# Designing a minibinder for an Rrf2 family regulator

The target is an Rrf2 family transcriptional regulator from Planctomycetota.

Target sequence: MLALTKKTGYGLIAMTHLARLQAGQVASAREVAGRYNIPTSLLMNVLKELAAAGYVESLRGPHGGYRLAVDPGQVTLADLITALEGPIRLAECVAGDQGASDDQPCRLLESCPIAEPVHRVHRRLSDFLRTVTLAEIVAPAEAGTKD

Starting binder sequence: DDEEEEEERERRRRRRRAREAFREILENIFAKAERIFSRTGGGEGVALFRILAKALVQALEAL

In silico complex, binder last:
């Protein structure tokens, strides 16, 4: 099944925080961790992984920190989940295949009678996750509702 | 006694900030999911929504 950990939750919180910064501003890992009660070492790992994927950049120096390296409208929820959790999977058995490491020649997958329904659900969910942008995640609720 | 209550209150405030931030994120994701999966119709749209919701709520509960 789609398995998300607290890394994804904290990663989305961090990306949203960085996306709301004013132009030219950065936020340190300690600042973000303190604001949201995120263990600092976990947040530093999250930011390191996001930086490795190209979604954030670190700036050195006494006024350094992190900021987005990409336009929020051009990074998706699927991108962020993949960066933090690895390829998106719905099943952990040998039949699981999320396409990111798709050179796996699983003959069992093609001969398994339940593999096609699993792949269809995986494709539909992955397609949805690729449509959700960070910009949409960051946007205030348009209806003005708090609930 | 009062110090323990203040510390507990402060811990609640910090967890509340993370949960509120993530809840806003989930609301935006779920709004889009509802629009797209309701067009799918019938049982498939409901099943996809439930799978997505379970994963996201599990992530929220881990915070």

All structures and binding effects described here, however plausible, are computed predictions rather than measurements.

## Leu56→Tyr

What happens when the binder's Leu56 becomes tyrosine? The mutant ranks far worse than the parent sequence, meaning the best design so far, and is set aside. Leu56, in the binder's second helix, rests against the target's Leu4. With tyrosine, the binder cannot be placed reliably on the target, perhaps because the rigid, polar-tipped ring fits poorly in this hydrophobic spot.

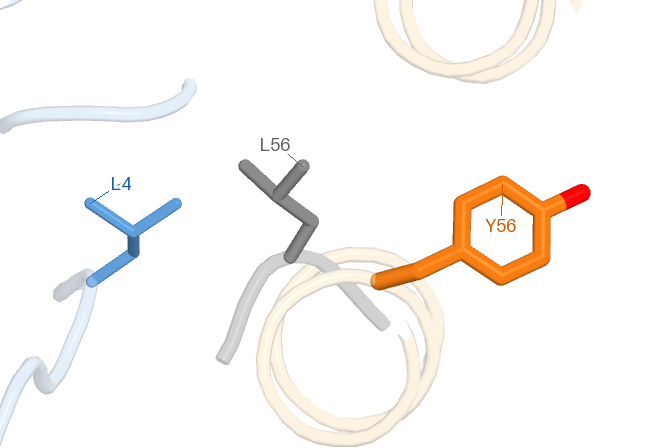
Leu56→Tyr beside target Leu4, with the old side chain in gray, the new one in orange and target residues in blue. Here and below, any dashes link polar atoms that lie close in one sampled model; some don't hold up in repeat predictions, and the text doesn't count them.

## Arg15→Tyr + Glu44→Ser

How do tyrosine at 15 and serine at 44 fare together? They come out far behind in the prediction and are dropped. Arg15, in the first helix, only grazes target Asn37, while Glu44, in the second, forms salt bridges with target Arg120 and Arg124. Serine cannot supply that negative charge, but the mutant's placement is uncertain and either mutation could be responsible.

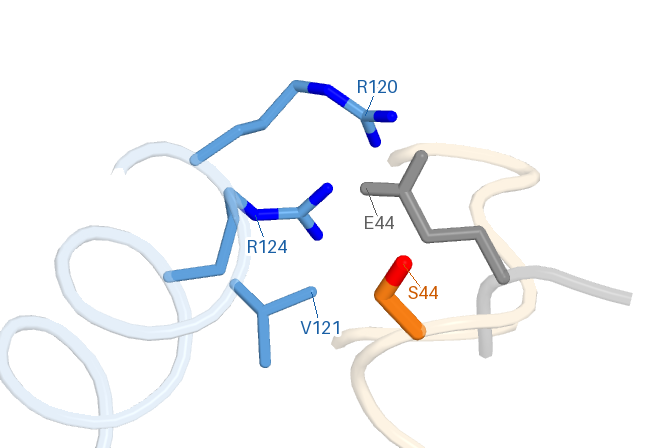
Glu44→Ser near target Arg120, Val121 and Arg124, with the mutant overlaid on the earlier pose.

## Ala55→Pro

What does proline do at position 55? It ranks worse, so alanine stays. Ala55 nestles against target Leu2 and Leu4, whereas the mutant has no dependable binding geometry. Proline lacks the backbone amide hydrogen that a helix needs, so it probably distorts the second helix where it meets the target.

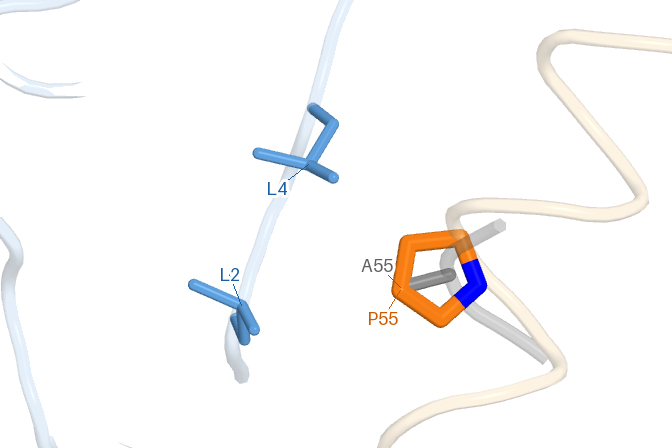
Ala55→Pro next to target Leu2 and Leu4.

## Glu24→Asn + Ile25→Tyr + Leu63→Glu

What follows from changing two first-helix residues and the binder's last residue? The mutant is predicted to bind far worse and is discarded. In the parent sequence, Glu24 brushes target Arg20, Ile25 sits among target Leu12, Ile13 and Ile137, and Leu63 lies against target Tyr10. No trustworthy arrangement emerges for the mutant. Tyrosine may crowd the hydrophobic site at 25, although the three mutations cannot be judged separately.

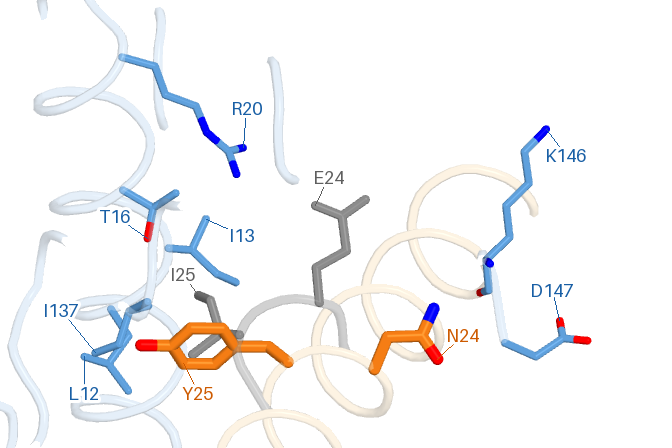
Ile25→Tyr + Glu24→Asn near target Leu12, Ile13, Thr16, Arg20 and Ile137, with the mutant overlaid on the earlier pose.

## Glu27→Met + Leu56→Met

How does a pair of methionines compare? The ranking is essentially unchanged, and the parent sequence stands. Position 27, in the first helix, makes no lasting contact with the target in either form. Met56 lies against target Leu4 just as leucine does, suggesting that a flexible hydrophobic chain can adapt where tyrosine's ring cannot.

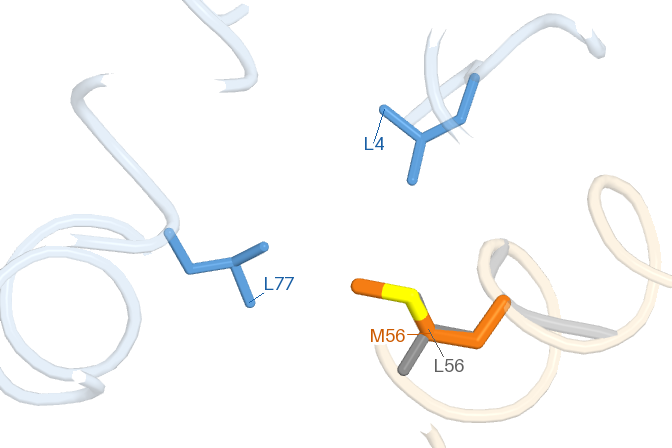
Leu56→Met with target Leu4 and Leu77.

## Leu63→Tyr

What if the binder ends in tyrosine? The mutant comes out about level in the prediction and is not kept. Tyr63 gives up leucine's contact with target Tyr10, and the binder's Phe22 leaves target Gly9 and Leu12. Meanwhile, the binder's Ile29, Ala59 and Leu60 reach target Ile137, Leu4 and Gly9, respectively. These gains and losses may simply cancel.

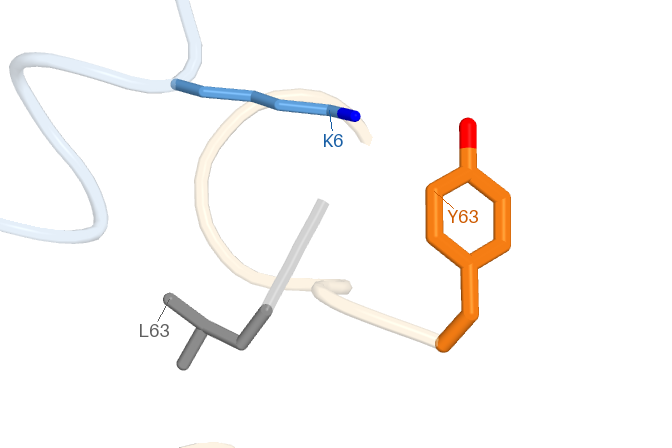
Leu63→Tyr near target Lys6, with the old binder overlaid on the new pose.

## Ala21→Leu

What is the effect of leucine in place of Ala21? It is predicted to stabilize the complex, and the mutant becomes the parent sequence. Both side chains project from the first helix onto target Ile13 and Tyr36. The larger leucine probably buries more of this hydrophobic surface, enough to outweigh the loss of contact between the binder's Ile25 and target Ile13.

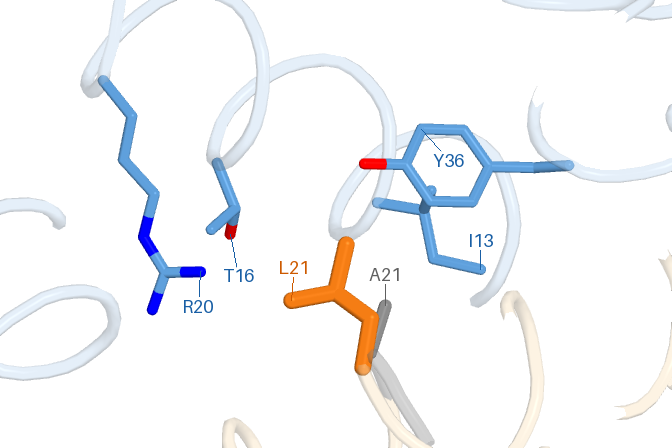
Ala21→Leu among target Ile13, Thr16, Arg20 and Tyr36.

## Thr40→Leu + Gly41→Pro + Ala59→Phe

How do two loop mutations combine with phenylalanine near the end of the second helix? The mutant comes out ahead in the prediction, and all three are carried forward. Thr40 has no steady partner in the parent sequence, but Leu40 leans on target Arg124, whose long side chain offers a nonpolar stretch. Position 41 stays clear of the target, though proline may stiffen the loop.

Ala59 hardly reaches target Leu4, whereas Phe59 spreads over target Lys6, Gly9 and Tyr10. Glycine's lack of a side chain plausibly leaves room for the ring. The binder's Arg15 also settles against target Asn37. The added packing may explain the gain, but no single mutation can be credited.

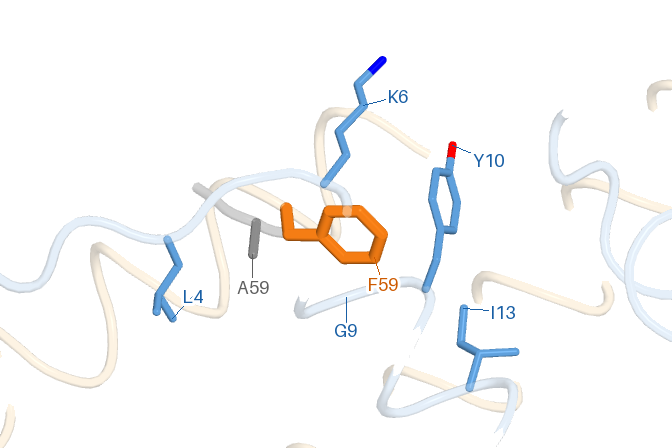
Ala59→Phe with target Leu4, Lys6, Gly9, Tyr10 and Ile13.

## Phe22→Trp + Ile51→Val + Phe59→Lys

What comes of replacing both phenylalanines and shortening Ile51? The mutant ranks worse, and the parent sequence is retained. In the first helix, Trp22 keeps target Gly9 and Leu12 but loses Ile13. In the second, Val51 rests on target Leu125, which isoleucine only skims.

Lys59 abandons target Lys6, Gly9 and Tyr10, instead lying along target Leu4 and Thr5 and hydrogen bonding to the Leu4 backbone. The binder's Arg14 also loses its packing against target Arg35. The new contacts may be a poor exchange for the aromatic packing, though the mutations are not tested individually.

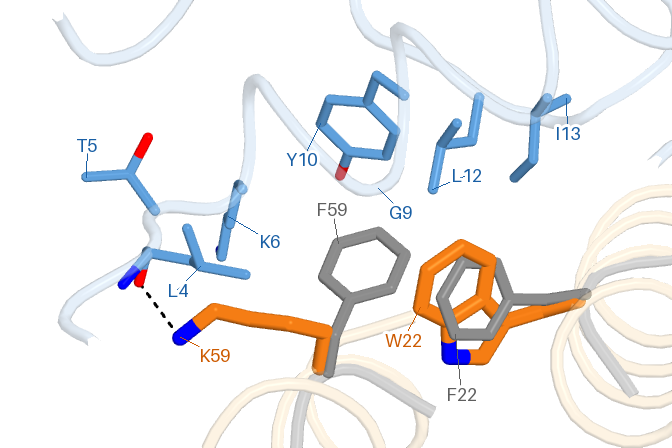
Phe59→Lys + Phe22→Trp along target Leu4, Thr5, Lys6, Gly9, Tyr10, Leu12 and Ile13.

## Leu21→Asn + Leu63→Val

How does the binder respond to asparagine at 21 and valine at 63? This pair is predicted to destabilize the complex greatly and is rejected. Leu21 covers target Ile13, Thr16 and Tyr36, while the smaller, polar Asn21 retains only Tyr36. Val63 loses leucine's faint contact with target Tyr10 and Ile13.

Elsewhere, the binder's Arg14 and Arg15 come away from target Asn37, and its Phe59 shifts from target Lys6 toward Leu4. Position 21 is the likelier cause, since leucine alone improves the ranking there and the terminal contact is marginal, but valine may contribute.

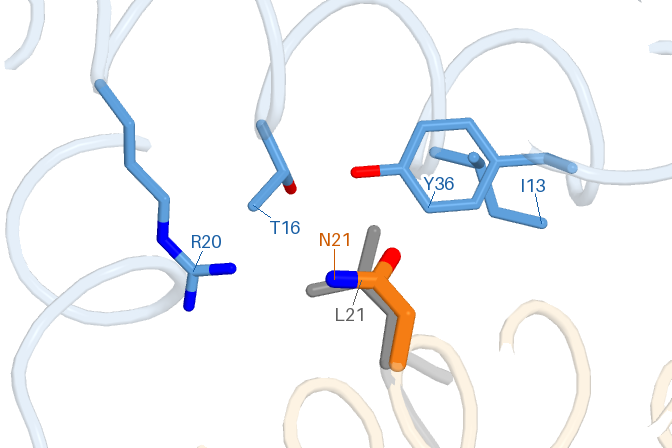
Leu21→Asn facing target Ile13, Thr16, Arg20 and Tyr36.

## Arg14→Gln

What does glutamine do in place of Arg14? The mutant is predicted to bind better and takes over as the parent sequence. From the first helix, both residues hydrogen bond to the backbone of target Gly34 and lie against target Gly34, Arg35 and Asn37, so the contacts do not explain the gain. One possibility is that removing a positive charge eases repulsion from target Arg35.

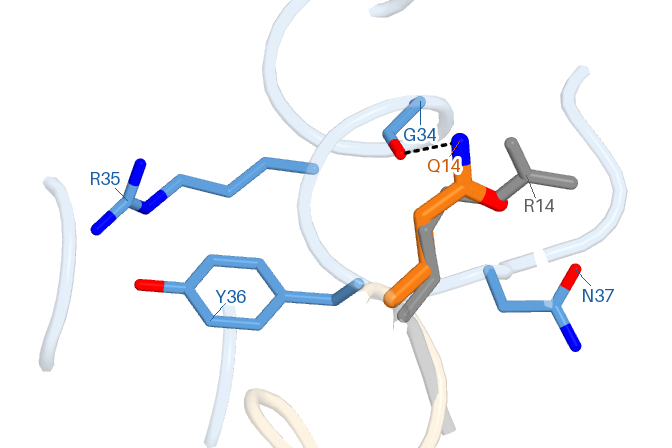
Arg14→Gln beside target Gly34, Arg35, Tyr36 and Asn37.

## Gln14→Ser + Lys32→Gln + Leu48→Asp

What happens with serine at 14, glutamine at 32 and aspartate at 48? The mutant falls far behind in the prediction, and none of the three is kept. Ser14 preserves the hydrogen bond to target Gly34, but packs against target Tyr36 and Asn37, leaving Gly34 and Arg35. Gln32, in the first helix, stays on target Phe128 but loses lysine's salt bridge to target Glu136 and its hydrogen bond to the target's Thr131 backbone.

In the second helix, Asp48 gains a salt bridge with target Arg124 but gives up leucine's packing on target Val121, Arg124 and Leu125. The binder's Asn28 also loses its hydrogen bond to the target's Glu136 backbone. A charge beside hydrophobic residues may be costly, although any of these losses could matter.

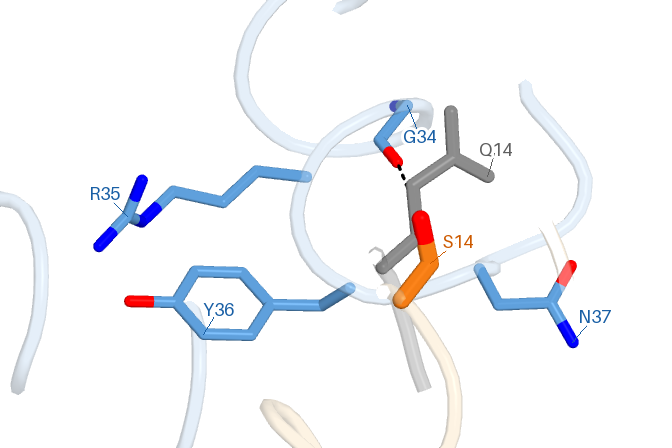
Gln14→Ser beside target Gly34, Arg35, Tyr36 and Asn37.

## Gln14→His

How does histidine compare with glutamine at 14? It ranks worse, so Gln14 remains. His14 still lies against target Gly34, Arg35 and Asn37, but its hydrogen bond goes to the backbone of Arg35 instead of Gly34. The rigid ring may fit this edge less comfortably than a flexible amide does.

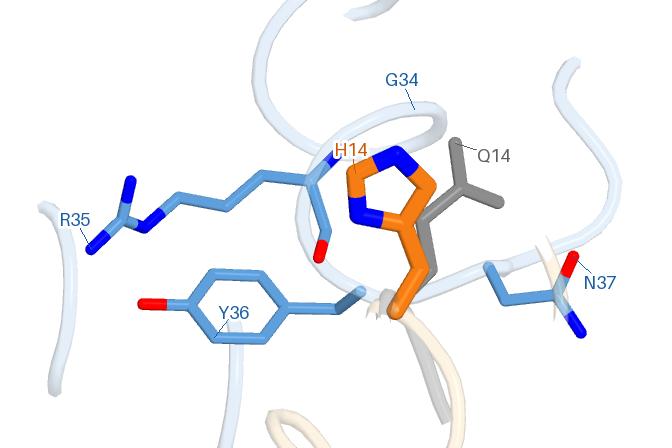
Gln14→His beside target Gly34, Arg35, Tyr36 and Asn37.

## Arg15→Tyr + Leu56→Ile

What results from pairing tyrosine at 15 with isoleucine at 56? The prediction puts the mutant far behind, and the parent sequence stays. Tyr15 only grazes target Asn37, where arginine packs, and position 56 has little contact with target Leu4 either way. The binder's Phe59 loses target Ile13, while its Ala62 and Leu63 gain target Lys6 and Tyr10, respectively.

These modest shifts hardly explain so large a drop. Both mutants containing Tyr15 rank far worse, but each carries another mutation, and isoleucine's branching near the backbone could itself strain the helix.

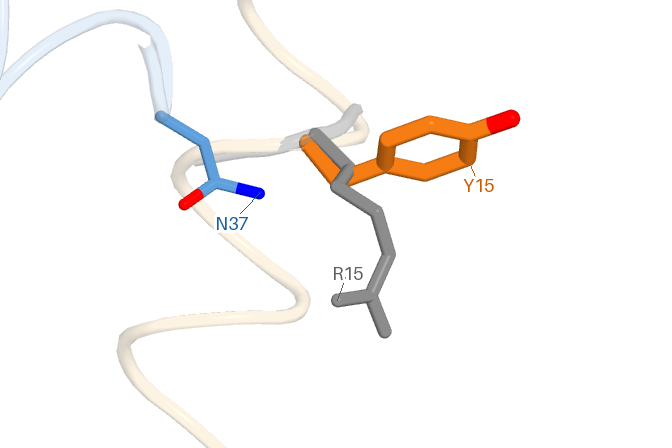
Arg15→Tyr next to target Asn37.

## Lys32→Arg

What changes when arginine replaces Lys32? The mutant ranks about the same, and lysine is retained. Arg32 keeps the salt bridge to target Glu136 and the packing on target Phe128, while trading the contacts with target Thr131 for one with Val132. The binder's Glu44 also stops packing against target Arg120. Either long, positive side chain seems able to serve at 32.

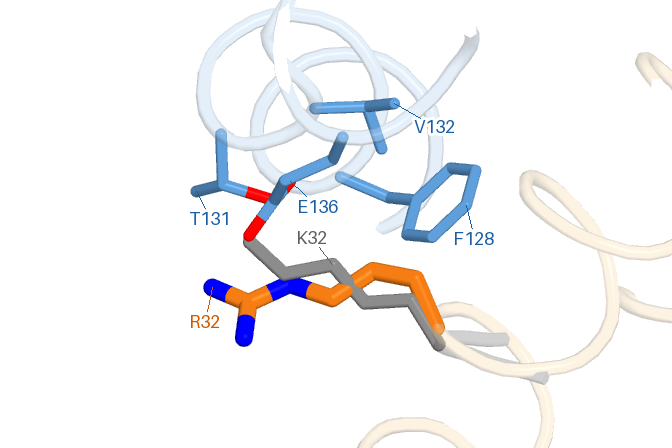
Lys32→Arg among target Phe128, Thr131, Val132 and Glu136.

## Leu48→Thr + Gln58→Lys

How do threonine at 48 and lysine at 58 fare in the second helix? Together they are predicted to stabilize the complex, and both join the parent sequence. Thr48 lets go of target Val121 but keeps Arg124 and Leu125, and the binder's Leu52 gains contact with target Leu125. Position 58 has no steady partner before or after.

Threonine is small and, unlike aspartate, uncharged, so it may let the helix settle closer. Lys58 could also help indirectly, and the two effects cannot be separated.

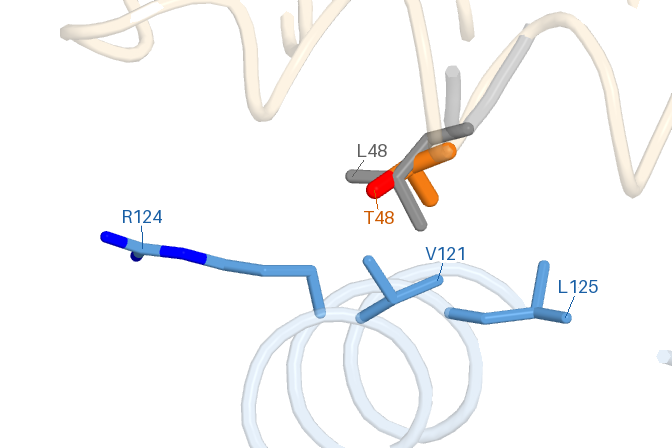
Leu48→Thr with target Val121, Arg124 and Leu125.

## Ala18→Gly

What does glycine do at position 18? The mutant is predicted to bind worse, and alanine stays. Ala18 sets its methyl group against target Tyr36, whereas Gly18 scarcely reaches target Tyr36 or Ile13. Glycine probably leaves a gap and may also loosen the first helix.

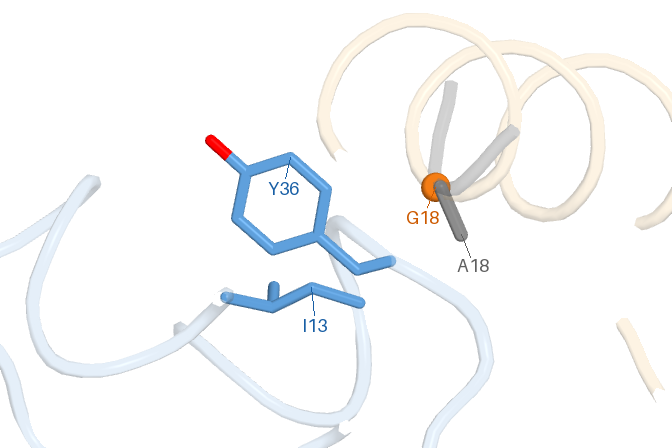
Ala18→Gly near target Ile13 and Tyr36.

## The final design

The best design overall carries Arg14→Gln + Ala21→Leu + Thr40→Leu + Gly41→Pro + Leu48→Thr + Gln58→Lys + Ala59→Phe. It ranks far better than the starting binder, and its interface is predicted with confidence.

Final binder sequence: DDEEEEEERERRRQRRRARELFREILENIFAKAERIFSRLPGGEGVATFRILAKALVKFLEAL

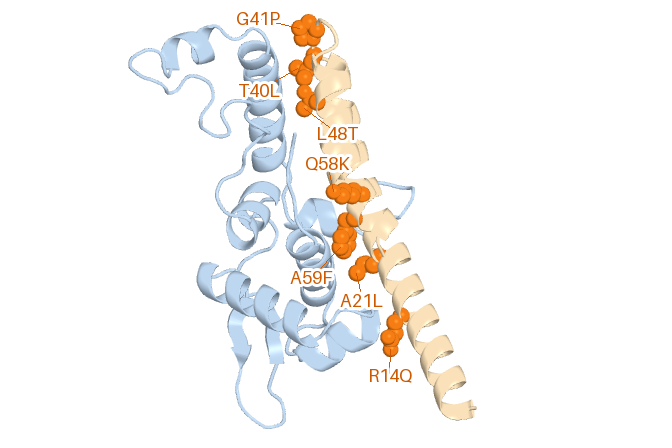
The whole final complex, with the target in pale blue, the binder in pale orange and side chains that differ from the start as orange spheres.

## What this target wants from a binder

The predictions favor a largely hydrophobic face across both helices. The binder's Ala18, Leu21, Phe22 and Ile25 cover the target patch around Leu12, Ile13 and Tyr36, with leucine preferred to alanine at 21. Its Ile29, Ala33, Ile36, Phe37 and Leu52 surround target Phe128, although these positions are never varied. The binder's Ala55 meets target Leu2 and Leu4, and its Phe59 lies over target Gly9 and Tyr10.

Polar contacts frame this core. The predictions favor glutamine at 14 for the target's Gly34 backbone and accept lysine or arginine at 32 opposite target Glu136. The binder's Asn28 hydrogen bonds to the target backbone at Glu136, Ile137 and Ala139, and its Glu44 pairs with target Arg120 and Arg124. Leu40 and Thr48 also rest on target Arg124, though they, like Phe59, are supported only in combination with other mutations.

The single mutants argue against histidine at 14, glycine at 18, proline at 55 and, most strongly, tyrosine at 56. Less certainly, the combined mutants discourage tyrosine at 15 or 25, asparagine at 21, aspartate at 48, lysine at 59 and removal of the charge at 32 or 44.